User: What surface of Toxin ParE1/3/4, from Sphingomonadales, does this antibody Fv cover?

Target: MAHIVRSPAARRDTIEIWRYVAQHDRTAADRLVRLFDSKLTMLRDEPLVGSPRPELATGLRSFVVGRYTLFYCPTGHGIELVRILHAARDIGSEQF

Starting Fv: VH: QVQLQQWGAGLLKPSETLSLTCGVYGESRGVFSLSWVRQPPGKRLEWIGEIEFTRFKLYHPSLKSRVTISLDMSKNQFSLNLTSVTAADTAVYFCARLDYDPEDYDYPWGQGTLVTVSS VL: DIQMTQSPSFVSASVGDRVTITCRASQGVGNQLAWYQQKPGKAPKLVIYAANRLQSGVPSRFSGSGSGTEFTLTISSLQPEDFATYYCQHFHKYSSFGQGTKLEIK

Advisor: The heavy-chain loops cover a helical stretch from target Tyr20 to Lys39 and reach target Arg67, His86 and Ala88. The light-chain loops lie by target Ser51, Val64 and Arg67. Numbering is sequential along each chain, not an antibody scheme. All structures and binding effects here are computed, not measured. Each mutant is built on, and compared with, the working design, the most favorable so far.

User: What does heavy-chain E103D do?

Advisor: It is predicted to be harmless. Asp keeps the salt bridge that Glu makes with target Lys39, so the shorter acid apparently reaches well enough. With nothing gained, Glu stays.

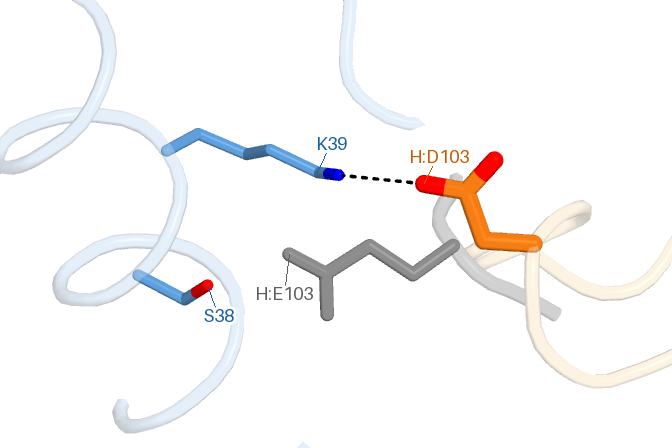
Heavy-chain E103D beside target Ser38 and Lys39, with the old side chain gray, the new one orange and target residues blue. These views use one predicted model apiece and draw its polar contacts as dashes; the description keeps to bonds found in a majority of the models.

User: And heavy-chain Y100D with light-chain Y94F?

Advisor: Computed binding goes down. Heavy-chain Tyr100 lies against target Gly66, Arg67 and Tyr68, and Asp trades that for a salt bridge with target Lys39. Light-chain residue 94 only grazes target Arg67 either way, so the lost ring is the likelier cause.

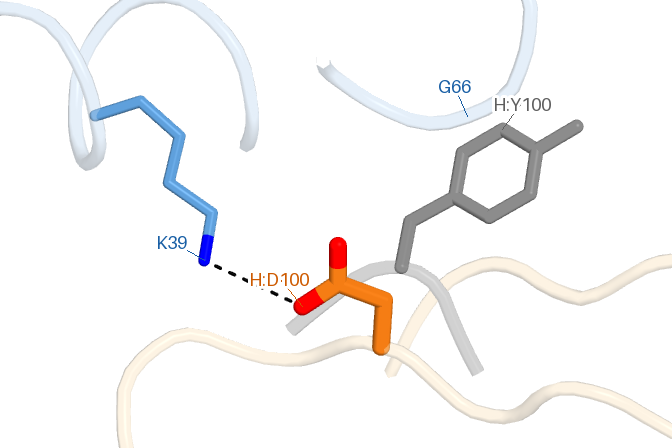
Heavy-chain Y100D near target Lys39 and Gly66, with the old binder laid onto the new pose.

User: What about light-chain Q32L?

Advisor: This mutant is predicted to bind far better and becomes the working design. Gln rests against target Val64, whereas Leu lightly brushes target Val64, Thr69 and Ala87. Heavy-chain Glu52 gains a salt bridge with target Arg89, while backbone hydrogen bonds to target Arg31 and Arg67 disappear. These contacts hardly explain so large a gain, but this mostly nonpolar patch may prefer a hydrocarbon to an amide that must shed water.

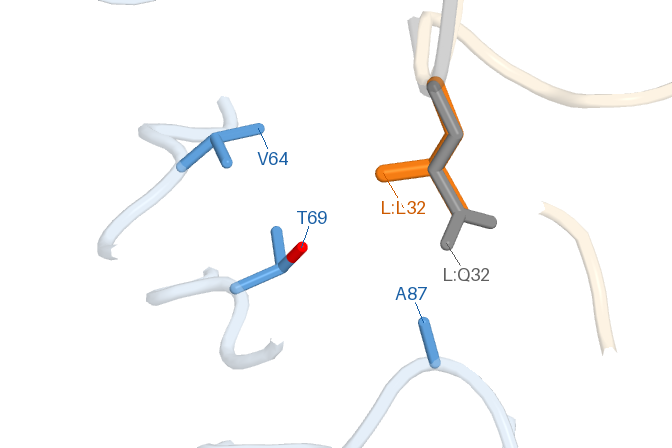
Light-chain Q32L near target Val64, Thr69 and Ala87, with the old binder laid onto the new pose.

User: How do heavy-chain L34F and F53Q fare?

Advisor: They are predicted to weaken binding. Heavy-chain Phe53 covers target Val21 and Ala28, but Gln keeps only Ala28, and heavy-chain Thr54 loses its backbone hydrogen bond to target His24. A polar side chain probably suits this greasy patch less. Residue 34 has no lasting target contact in either form, though Phe could act indirectly.

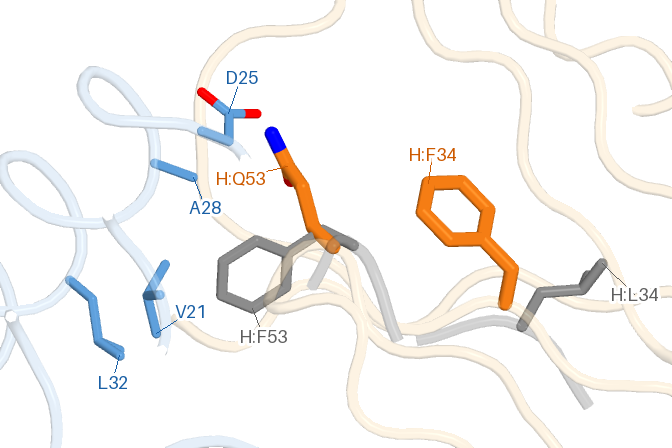
Heavy-chain F53Q and L34F, with target Val21, Asp25, Ala28 and Leu32.

User: What happens with heavy-chain F56K and D101R?

Advisor: Computed binding drops sharply. Heavy-chain Phe56 spans target His86, Ala88 and Arg89, while Lys retains only His86. Residue 101 touches target Leu35 as either Asp or Arg. Both substitutions add positive charge near an already basic surface, which may compound the loss of the ring.

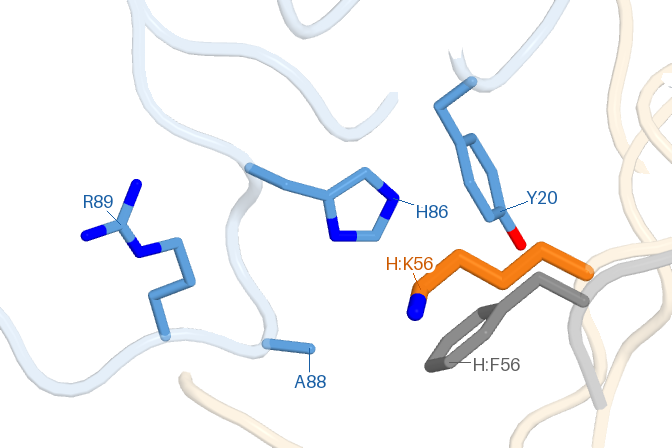
Heavy-chain F56K with target Tyr20, His86, Ala88 and Arg89.

User: And heavy-chain T54S with light-chain H92M?

Advisor: Predicted binding is essentially unchanged, so neither is kept. Ser still meets target Tyr20 and Val21, though without the backbone hydrogen bond to target His24. Light-chain His92 skims target Ala87 and Ile91, and Met skims only Ala87, so there seems little to lose there.

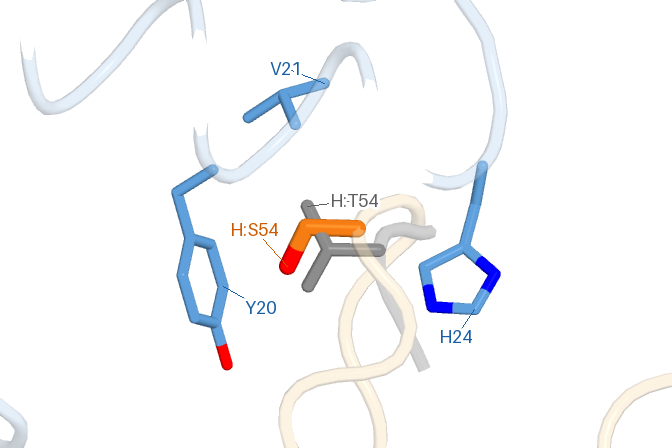
Heavy-chain T54S with target Tyr20, Val21 and His24.

User: What of heavy-chain R55G and Y100E?

Advisor: The pair is predicted to destabilize the complex severely. Glu hydrogen-bonds to the backbone of target Gly66 but gives up the tyrosine's broad contact with target Gly66, Arg67 and Tyr68. Again, an acid seems a poor replacement for the ring. Residue 55 has no steady target contact before or after, although Gly could loosen its loop.

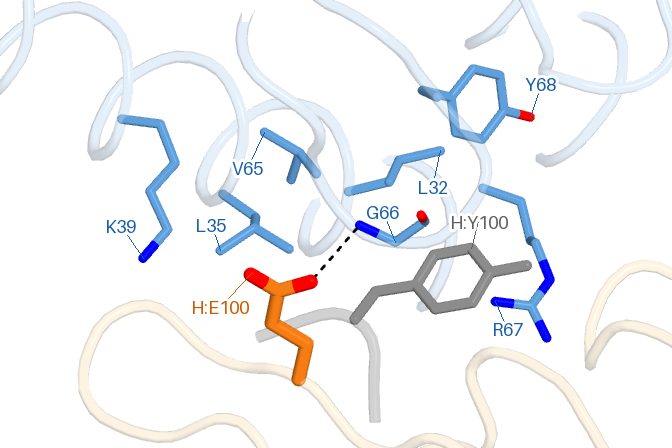
Heavy-chain Y100E among target Lys39, Gly66, Arg67 and Tyr68.

User: What do light-chain G30Y and H92Y do?

Advisor: Computed binding goes up, and both join the working design. Where Gly only grazes target Arg53, Tyr30 lies across target Arg53, Glu55, Leu56 and Ile91 and hydrogen-bonds to the Ile91 backbone. Tyr92 replaces faint contacts by resting against target Ile91 and hydrogen-bonding to its backbone and to target Asp90. Both plausibly fill underused surface, but their shares cannot be separated.

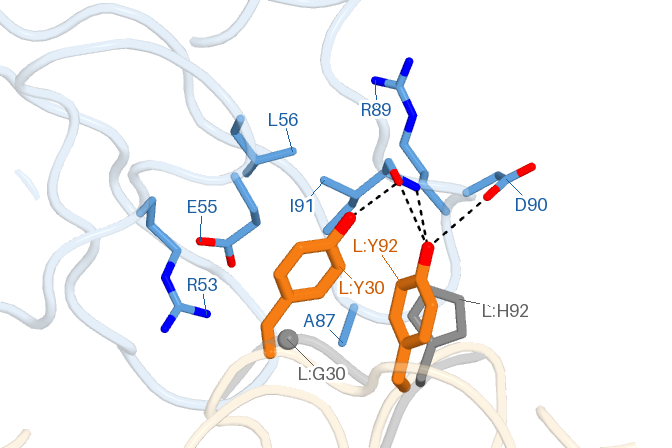
Light-chain G30Y and H92Y with target Arg53, Glu55, Leu56, Asp90 and Ile91.

User: And light-chain Y30I with Y92F?

Advisor: This mutant is predicted to bind worse. Ile30 keeps target Arg53 and Ile91 but loses the other tyrosine contacts. Phe92 still meets target Ile91 but has no hydroxyl for hydrogen bonding, and light-chain Lys93 loses a salt bridge with target Asp90. The missing polar contacts may be responsible, though either substitution could contribute.

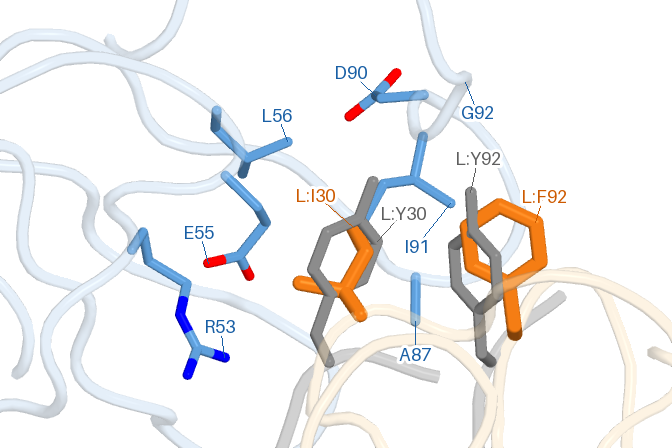
Light-chain Y30I and Y92F with target Arg53, Glu55, Leu56, Asp90 and Ile91.

User: What does heavy-chain E103D do in this background?

Advisor: It is again predicted to be harmless, and is not adopted. Glu now only brushes target Lys39, while Asp forms a salt bridge with it. That ion pair seems worth little, perhaps because water competes for both charges.

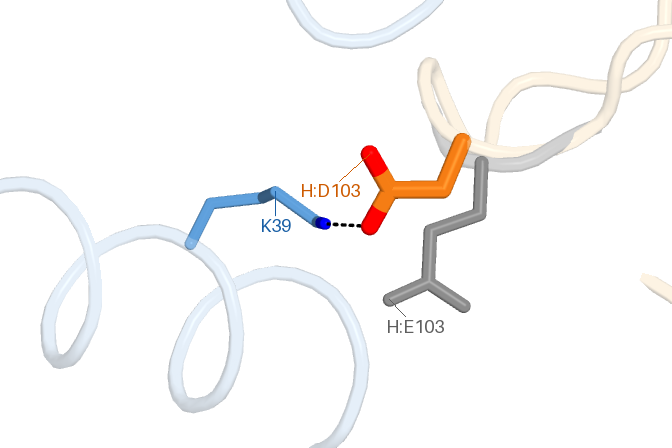
Heavy-chain E103D beside target Lys39.

User: How about heavy-chain R29I with light-chain Y92T?

Advisor: The combination is predicted to be very harmful. The mutant cannot be placed reliably on the target, so its contacts are unknown. Heavy-chain Arg29 only skims target Arg31, whereas light-chain Tyr92 engages target Asp90 and Ile91. Thr is probably too short to do likewise, but that explanation is tentative.

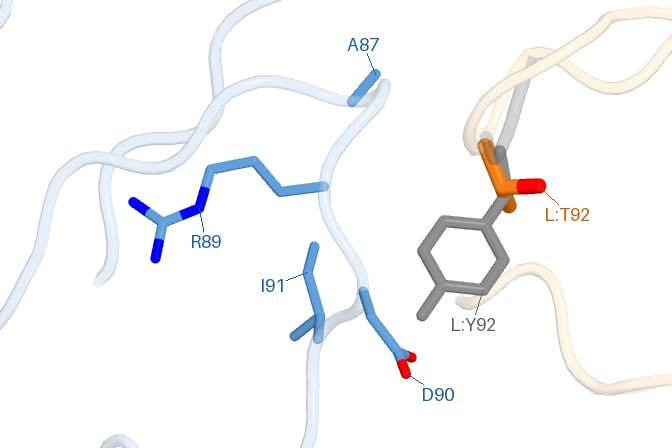
Light-chain Y92T near target Asp90 and Ile91, with the mutant laid onto the earlier design's pose.

User: And heavy-chain D101M with light-chain L32Y?

Advisor: Computed binding falls steeply. Met contacts target Leu35 just as Asp does. Tyr presses more closely than Leu against target Val64, Thr69 and Ala87, reaches target Ile91 and hydrogen-bonds to target Thr69, while light-chain Ser67 loses its hydrogen bond to target Arg53. The added contacts do not explain the fall; crowding by the ring or removal of the acid might.

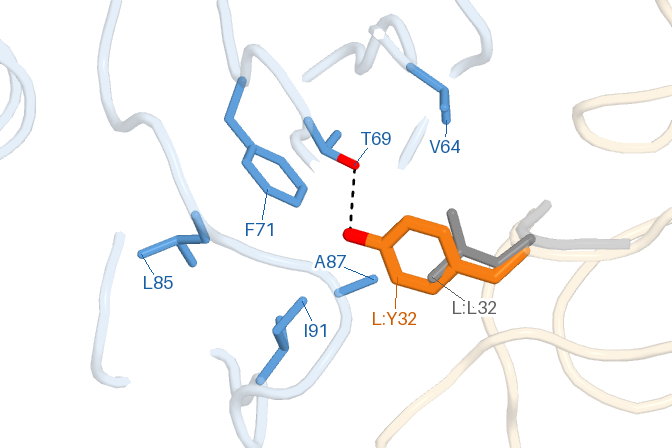
Light-chain L32Y with target Val64, Thr69, Ala87 and Ile91.

User: What comes of heavy-chain E50R and P102F?

Advisor: They are predicted to destabilize the complex. Heavy-chain Glu50 forms a salt bridge with target Arg67, and Arg puts a like charge there instead. Phe102 also makes less contact with target Lys39 than Pro does. Repulsion is the natural suspect, though losing proline could also reshape the loop.

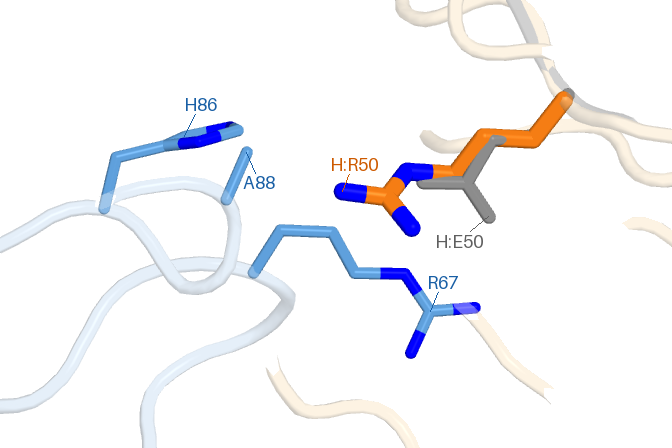
Heavy-chain E50R with target Arg67, His86 and Ala88.

User: And heavy-chain T54S with light-chain Y30L?

Advisor: Together they are predicted to strengthen binding, and both enter the working design. Ser54 touches target Tyr20 and Val21, where Thr in this background meets only Val21. Leu30 keeps target Arg53 and Ile91, and light-chain Leu32 settles against target Ala87. The tyrosine's hydrogen bond and extra reach therefore seem dispensable. T54S appeared earlier in a neutral pair, which hints that Leu matters more, without isolating it.

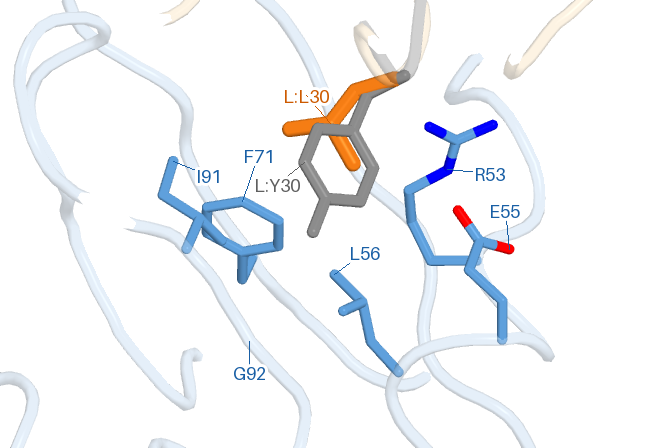
Light-chain Y30L with target Arg53, Glu55, Leu56 and Ile91.

User: What about heavy-chain S54L with light-chain L30E?

Advisor: This mutant is predicted to bind much worse. Leu54 leaves target Tyr20 and Val21 for target Asp25, suggesting that it does not fit where Ser sits. Glu30 gains a salt bridge with target Arg53 but gives up target Ile91. Either change could account for the loss.

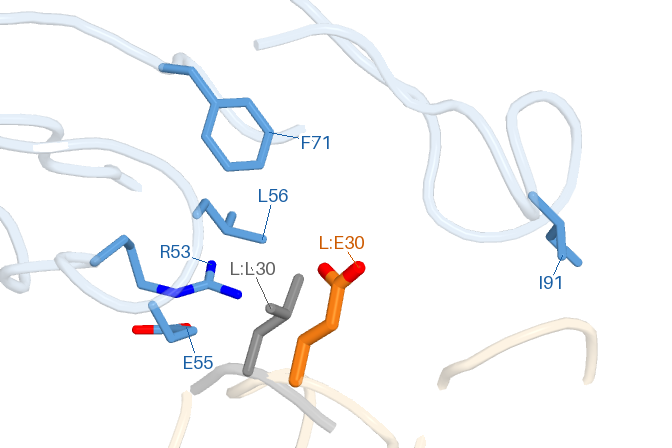
Light-chain L30E with target Arg53, Glu55, Leu56 and Ile91.

User: How do light-chain L32W and K93Y fare?

Advisor: They are predicted to weaken binding greatly. Trp32 hydrogen-bonds to target Thr69 and reaches target Ile91 but leaves target Val64, and light-chain Leu30 loses Ile91, which suggests crowding. Tyr93 keeps the backbone hydrogen bond with target Ala87 and meets target Ala88 and Ile91, but forfeits the lysine's salt bridge with target Asp90.

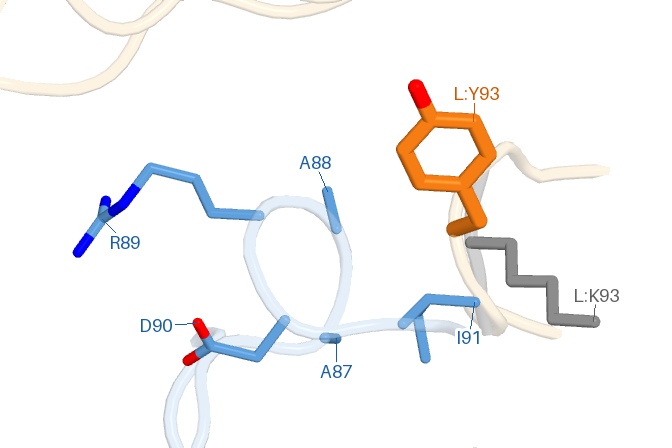
Light-chain K93Y with target Ala87, Ala88, Asp90 and Ile91.

User: And heavy-chain Y100L with light-chain L30A?

Advisor: Computed binding goes down a long way. Leu100 retains target Gly66 but not Arg67 or Tyr68, so a nonpolar side chain alone may not replace the ring. Ala30 merely grazes target Arg53 and misses target Ile91, and light-chain Tyr92 loses its hydrogen bond to target Asp90. Both substitutions shrink the interface, and both may contribute.

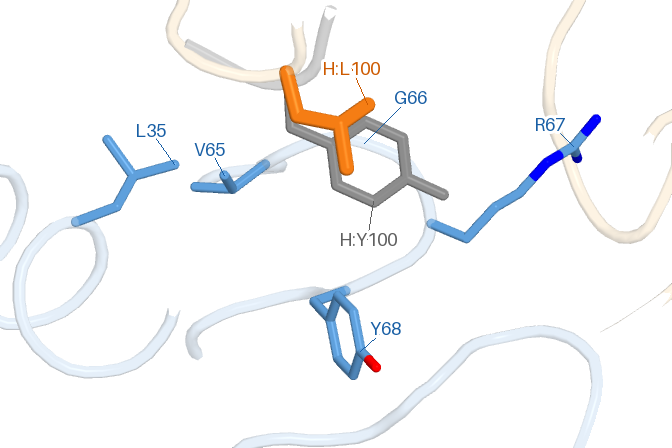
Heavy-chain Y100L with target Gly66, Arg67 and Tyr68.

User: Which design comes out on top, and what does this target want?

Advisor: The working design with heavy-chain T54S and light-chain G30L, Q32L and H92Y is predicted to bind far better than the start, with a confidently modelled interface.

Final Fv: VH: QVQLQQWGAGLLKPSETLSLTCGVYGESRGVFSLSWVRQPPGKRLEWIGEIEFSRFKLYHPSLKSRVTISLDMSKNQFSLNLTSVTAADTAVYFCARLDYDPEDYDYPWGQGTLVTVSS VL: DIQMTQSPSFVSASVGDRVTITCRASQGVLNLLAWYQQKPGKAPKLVIYAANRLQSGVPSRFSGSGSGTEFTLTISSLQPEDFATYYCQHFYKYSSFGQGTKLEIK

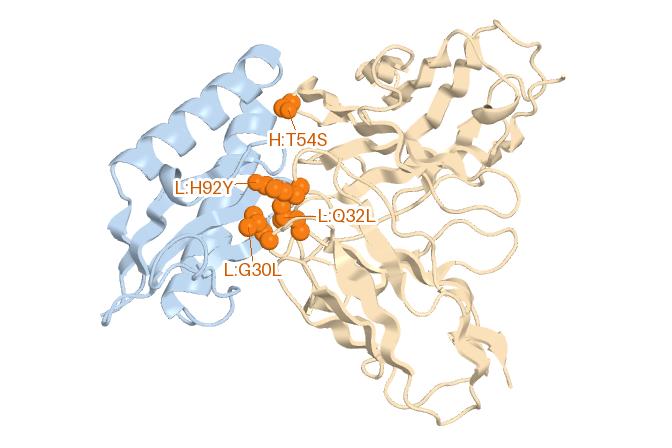
The whole final complex, with the target pale blue, the binder pale orange and side chains that differ from the start as orange spheres.

The predictions favor medium-sized nonpolar light-chain residues: Leu32 by target Val64 and Ala87, and Leu30 between target Arg53 and Ile91. They also favor light-chain Tyr92 and Lys93 for polar contacts with target Asp90 and the nearby backbone. Only Leu32 shows its benefit alone; most other preferences are inferred from paired substitutions.

On the heavy-chain side, they favor aromatic rings: Phe53 against target Val21 and Ala28, Phe56 against target His86 and Ala88, and Tyr100 along target Gly66 to Tyr68. Heavy-chain position 50 appears to want an acid facing target Arg67, position 54 a small side chain, and position 103 accepts either acid.

The predictions argue against large rings at light-chain position 32, positive charge facing target Arg67, and trading broad nonpolar or aromatic contact for a lone salt bridge or hydrogen bond.